A tryptophan on a helix of the target, a DUF3310 domain-containing protein from Hyphomicrobiales, marked a site where hydrophobic side chains lay beside charged ones. The binder was a nanobody, numbered here sequentially along its chain. All structures and binding outcomes were computed, and none was tested by experiment.

Target sequence: MTHRHIDPKGWTLAKIDDVIGYGGLPAWLELRDAVRSDPNLLPKIRRIASHGTKHGEDIDAYRFWLNIADHLEGEHKAKAAPVGE

Starting nanobody: EVQLVESGGGLVQAGGSLRLSCAASGRSSRVPYVGWFRQAPGKERTFVARINLILDSTYYADSVKGRFTISRDNAKNTVYLQMNSLKPEDTAIYYCAAGTGAESEESFPYWGQGTQVTVSS

In silico complex, binder last:
Amino acid sequence: MTHRHIDPKGWTLAKIDDVIGYGGLPAWLELRDAVRSDPNLLPKIRRIASHGTKHGEDIDAYRFWLNIADHLEGEHKAKAAPVGE
Amino acid sequence: EVQLVESGGGLVQAGGSLRLSCAASGRSSRVPYVGWFRQAPGKERTFVARINLILDSTYYADSVKGRFTISRDNAKNTVYLQMNSLKPEDTAIYYCAAGTGAESEESFPYWGQGTQVTVSS
Repeated sequence: MTHRHIDPKGWTLAKIDDVIGYGGLPAWLELRDAVRSDPNLLPKIRRIASHGTKHGEDIDAYRFWLNIADHLEGEHKAKAAPVGE
Repeated sequence: EVQLVESGGGLVQAGGSLRLSCAASGRSSRVPYVGWFRQAPGKERTFVARINLILDSTYYADSVKGRFTISRDNAKNTVYLQMNSLKPEDTAIYYCAAGTGAESEESFPYWGQGTQVTVSS
């Protein structure tokens, strides 16, 4: 928990970094579900994951989440566009 | 530490079907990929299929595409390999593996004991 008076349900850069860098699979599934509900989280995830691949202790986790962000962005675009055009 | 236990192997006639299960226990590591590998007698172990546990996306070796399906039970820590249209060349020990990478055995630090599949003509 942070003392920054952040809404506990809010997905801050710090929370995303904690989840990707130190969370287990259940926390990763929560982040996935959050992105599926709010694709505006994708820029935050990409920012955190890009920095983590260069500076993080678990580089593989951050590289994985760059892949996940690409896939989830593709899911969102497919839902927003009509089939066939 | 992750422990993996395979089951569902056995003897089946060519053209038949089997479903393998991989039960996972111990969730101390972030291992979002689960895959199946197989080793025929006297040969190197080769990749069969994998699933991404975060996305449920799948990837298959060319030799099994259209015949094998990897899936998972959302309520259980279990991954399945449904094997249809089995051929004698599918005869092998099938291993479940878990890891963080996507491409090779080196990306999978955790392995089960293996289960024998024998396909007779």

That tryptophan, target W28, initially met binder R30 and P32 from CDR1 and I54 from CDR2. Each design was built on and compared with the reference, the best design up to that point.

The first design combined R27T in CDR1 with I54S, and the predicted result was a large setback. No reliable pose emerged. Binder R27 had lacked a lasting contact, whereas I54 had nestled among target W28, L29, R32, F64 and I68. A small, polar serine probably could not fill that greasy space, although neither replacement was tested alone.

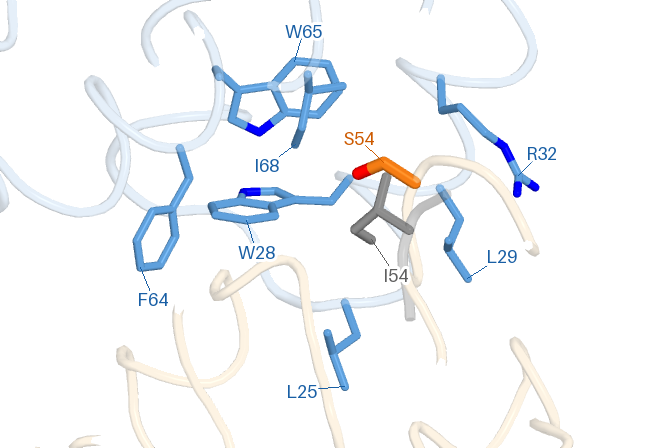
I54S near target W28, L29, F64 and I68, with the old side chain gray, the new one orange and target residues blue. Here and below, any dashes link polar atoms that lie close in one sampled model; only those that persist from model to model count as bonds in the text.

The design with R30K and L53I in CDR2 showed far poorer predicted binding. It too lacked a credible pose. Binder R30 had hydrogen-bonded to the backbone of target G21 and G23 and formed a salt bridge with D58, while L53 only grazed target L25 and L29. Lysine keeps the charge but lacks arginine's broad array of hydrogen-bond donors, a possible explanation.

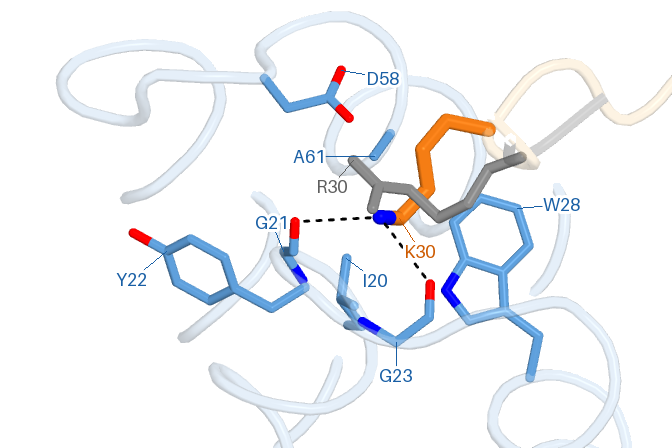
R30K near target G21, G23, W28 and D58.

With P32W, N52Y and L53V, the modelled association was much weaker than in the reference. The binder could not be placed with confidence. Its P32 and CDR2 residue N52 had both rested against target F64, so bulky rings there may have crowded the interface.

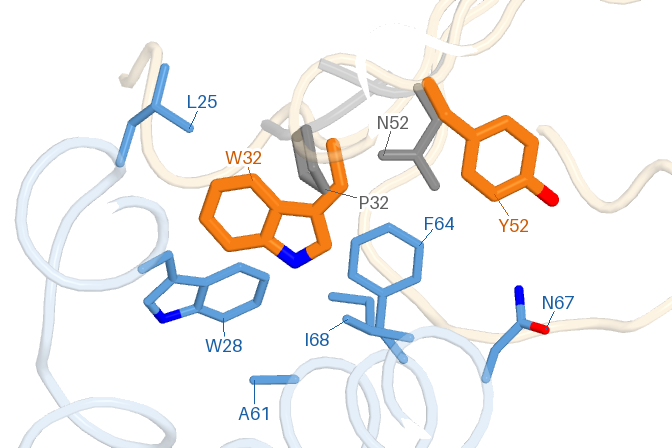
P32W and N52Y near target W28, F64 and I68.

The model indicated that R27H with P32T weakened the interface. Binder H27 stayed out of contact, T32 still met target W28 and F64, and binder A102 gained target D60. These contacts did not explain the decline, though proline's rigidity may have mattered.

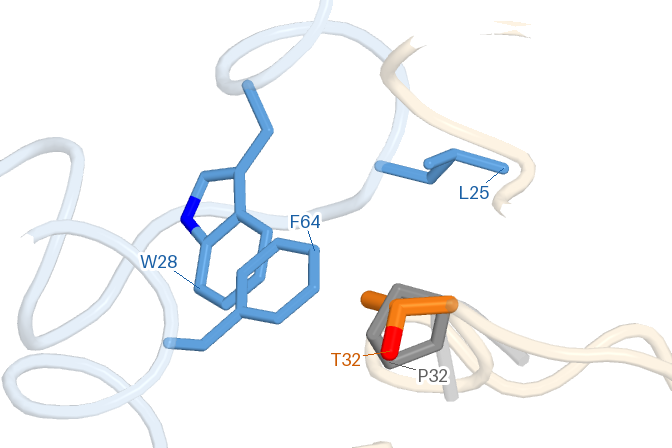
P32T near target L25, W28 and F64.

For R27K, R30H and Y33S, all in CDR1, the prediction was a setback. Binder K27 remained unengaged. H30 only brushed target G23, giving up arginine's hydrogen bonds and salt bridge, and S33 lost tyrosine's contact with target F64. Both shorter side chains apparently fell short of their partners.

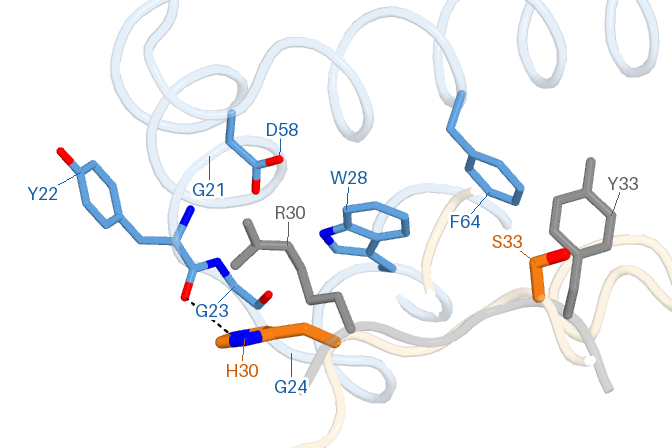
R30H and Y33S near target G21, G23, D58 and F64.

The design carrying R27K, R30F and L55I in CDR2 showed poorer computed binding. Binder F30 lay against target L25 and W28, but its ring could not supply arginine's polar bonds. K27 stayed free and I55 still met target I68 and H71, while binder I54 lost target L29.

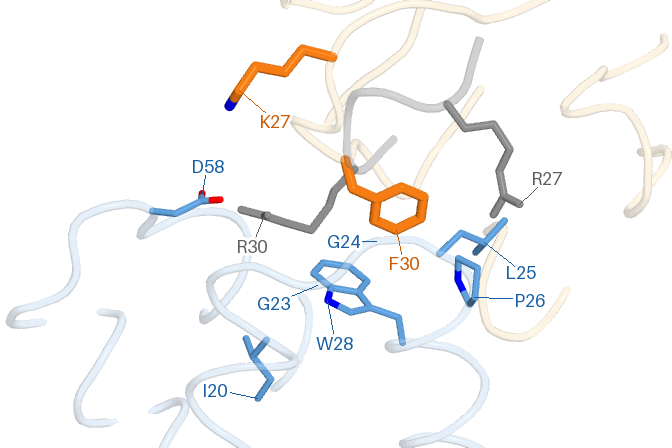
R30F and R27K near target G23, L25, W28 and D58.

With S29D and V31L in CDR1, predicted binding was stronger than in the reference. Where serine had been unengaged, binder D29 settled against target G24 and made a backbone-to-backbone hydrogen bond with L25. L31, like valine, only grazed target L25, and binder R30 gained target Y22. Aspartate may have suited the exposed backbone at the start of this helix. Both replacements were carried forward.

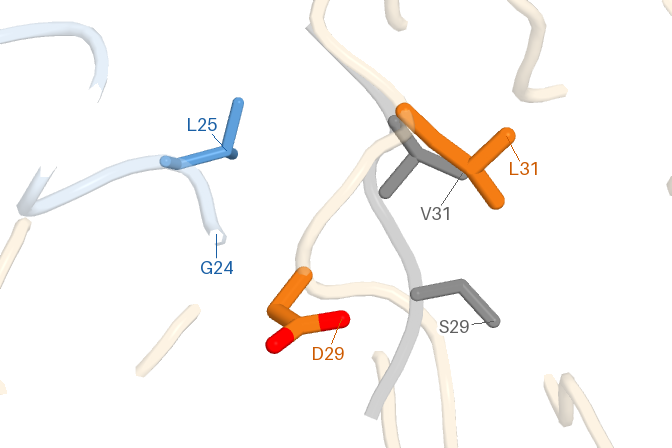
S29D and V31L near target G24 and L25.

According to the model, S57T in CDR2 with T100I in CDR3 strengthened the interface. Binder T100 had reached only target D60, whereas I100 also met W28, A61 and F64, plausibly covering more hydrophobic surface. T57 came lightly against target H71, and binder R30 lost target Y22. This design became the reference.

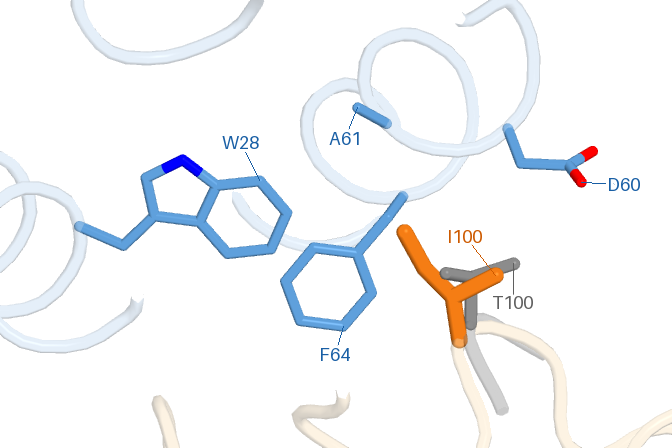
T100I near target W28, D60, A61 and F64.

L31F with I100V amounted to a large predicted setback. Binder F31 still only skimmed target L25, while V100 retained just target D60, as threonine had. The shared pattern suggested that position 100 needed isoleucine's extra length, though F31 could also have contributed.

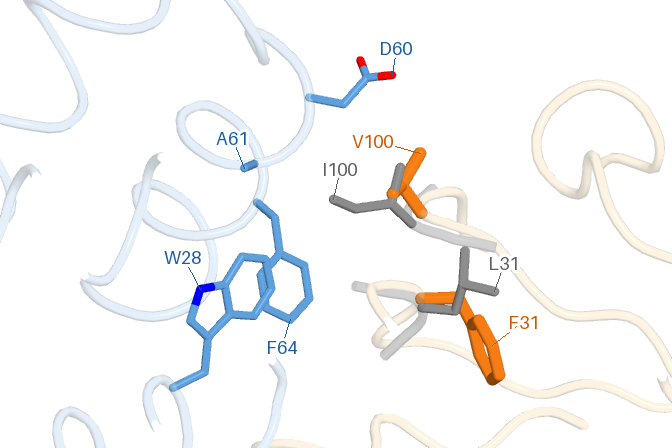
I100V and L31F near target W28, D60, A61 and F64.

The I54F and T57L design showed far poorer modelled binding. Binder F54 kept isoleucine's partners and added target W65, L57 pressed against target H71, and binder R30 gained contact with target W28. However, binder P32 lost target W28, N52 lost F64, and L55 lost L72. The larger side chains may have pushed their neighbours off the surface.

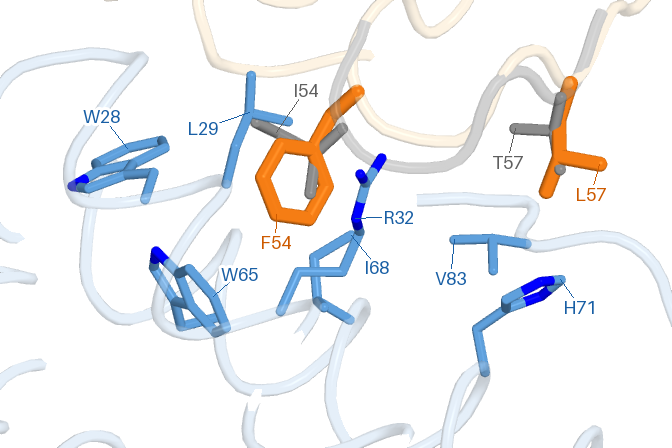
I54F and T57L near target W28, W65, I68 and H71.

With E103D and S104G in CDR3, binding was predicted to be about as strong as in the reference. Neither position engaged the target before or after, and the pair was not kept.

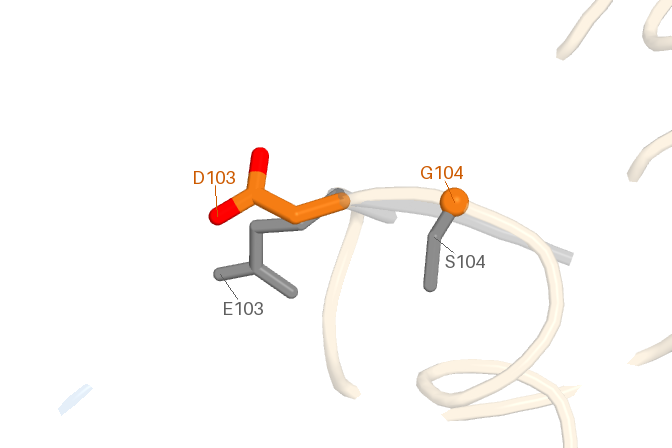
E103D and S104G, with no target residue close enough to draw.

The model had I54V, together with G99A and G101R in CDR3, strengthening the interface. Binder V54 gave up target L29 but kept W28, R32, F64 and I68, including the backbone hydrogen bond to R32. Unlike glycine, R101 reached target D60, placing a positive charge near an acid. A99 made no lasting contact, and binder L53 closed onto target L25. Credit could not be divided, and all three replacements entered the reference.

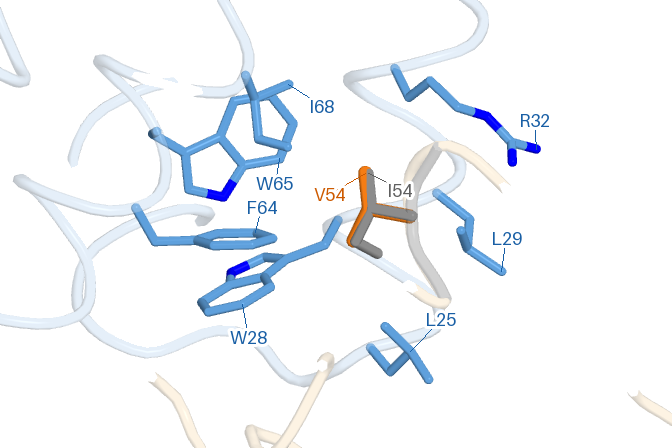
I54V near target W28, L29, R32, F64 and I68.

For D29A with L55K, the computed outcome was a setback. Binder A29 lost target G24 and the hydrogen bonds to L25. K55 kept target I68 and H71 but lost L72, perhaps because a charged tip suited that hydrophobic edge poorly. Binder V54 also lost target W28, although R30 gained contact with target G23, G24 and W28.

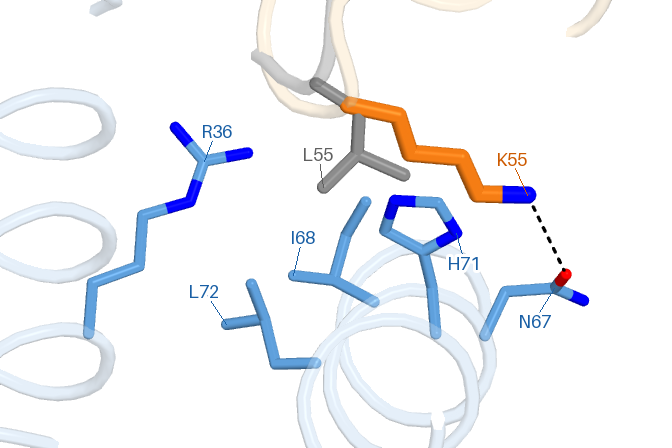
L55K near target I68, H71 and L72.

The design with E105I and F108Y in CDR3 showed essentially unchanged predicted binding. Old and new side chains alike stayed clear of the target, and the reference stood.

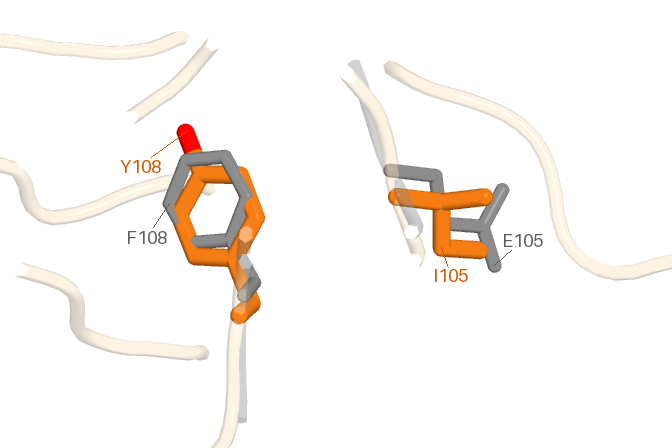
E105I and F108Y, with no target residue near enough to appear.

With N52F and L53A, the expected hold on the target was much weaker than in the reference. Binder F52 added target I68 to F64, and R101 formed a salt bridge with target D60. But A53 only brushed target L25, L29 and R32, while binder D29 lost target G24, V54 lost W28, and L55 lost L72. A ring at 52, a cavity at 53, or both may have unseated the loops.

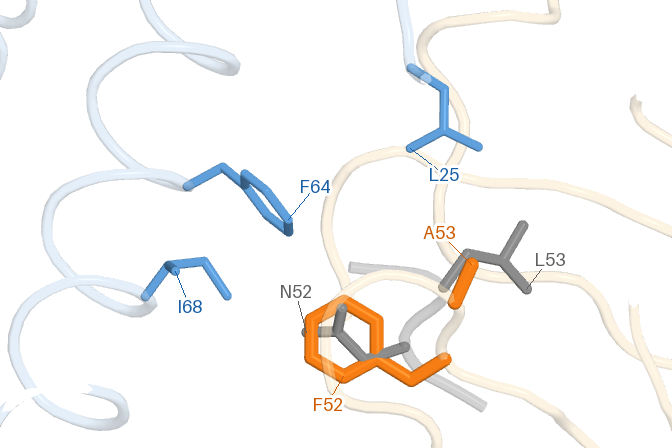
L53A and N52F near target L25, F64 and I68.

The model indicated that D29E, R30F and I100F weakened the interface. Binder E29 still hydrogen-bonded to the backbone of target L25 but lost G24 and the backbone-to-backbone bond. F30 forfeited arginine's polar network and merely grazed target L25. F100 lost target F64 despite its size, suggesting that shape also mattered, and binder R101 lost target D60.

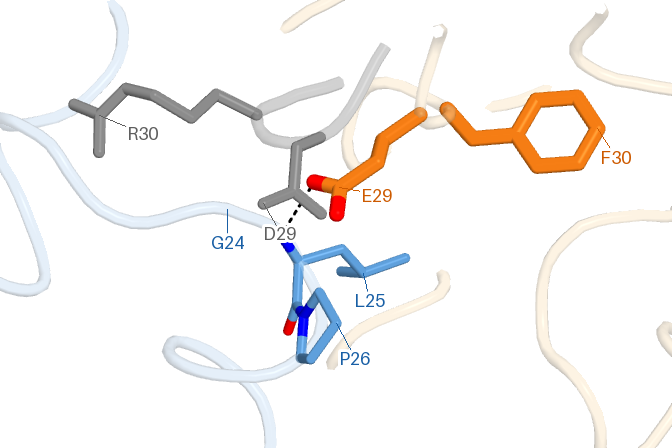
R30F and D29E near target G24, L25 and P26, with the old binder laid onto the new pose.

The best design overall carried S29D, V31L, I54V, S57T, G99A, T100I and G101R. It was predicted to bind far better than the starting nanobody, with a confidently modelled interface.

Final nanobody: EVQLVESGGGLVQAGGSLRLSCAASGRSDRLPYVGWFRQAPGKERTFVARINLVLDTTYYADSVKGRFTISRDNAKNTVYLQMNSLKPEDTAIYYCAAAIRAESEESFPYWGQGTQVTVSS

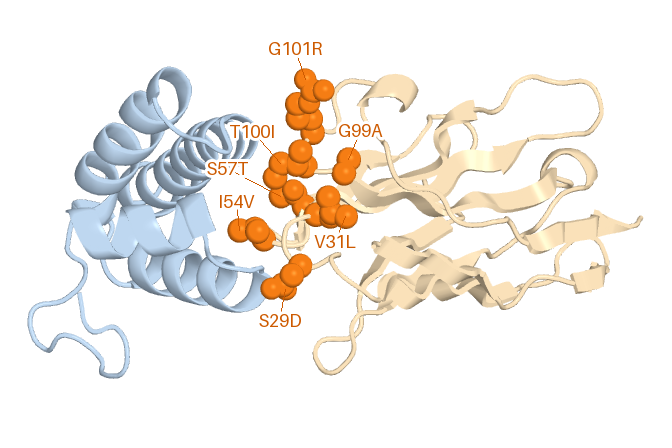
The final complex, with the target pale blue, the binder pale orange and side chains that differ from the start as orange spheres.

The predictions favored a snug, moderately sized hydrophobic cover over target W28, F64 and I68. On the binder, that meant valine or isoleucine at 54 and isoleucine at 100, supported by P32, Y33 and N52 against target F64. Leucines at binder 53 and 55 covered the edges at target L25 and L72.

Around this core, they favored binder R30 for the backbone of target I20, G21 and G23 and the charge of D58, and aspartate at binder 29 for target G24 and L25. Binder R101 lay against target D60, and binder D56 formed a salt bridge with target R32.

Designs fared worse in the model when they replaced binder R30, P32 or L53, put rings at 52, 54 or 100, or shrank 54 to serine or 100 to valine. Because replacements always came in groups, these preferences remained inferences. The replacements tried at binder 103, 104, 105 and 108 offered no predicted benefit.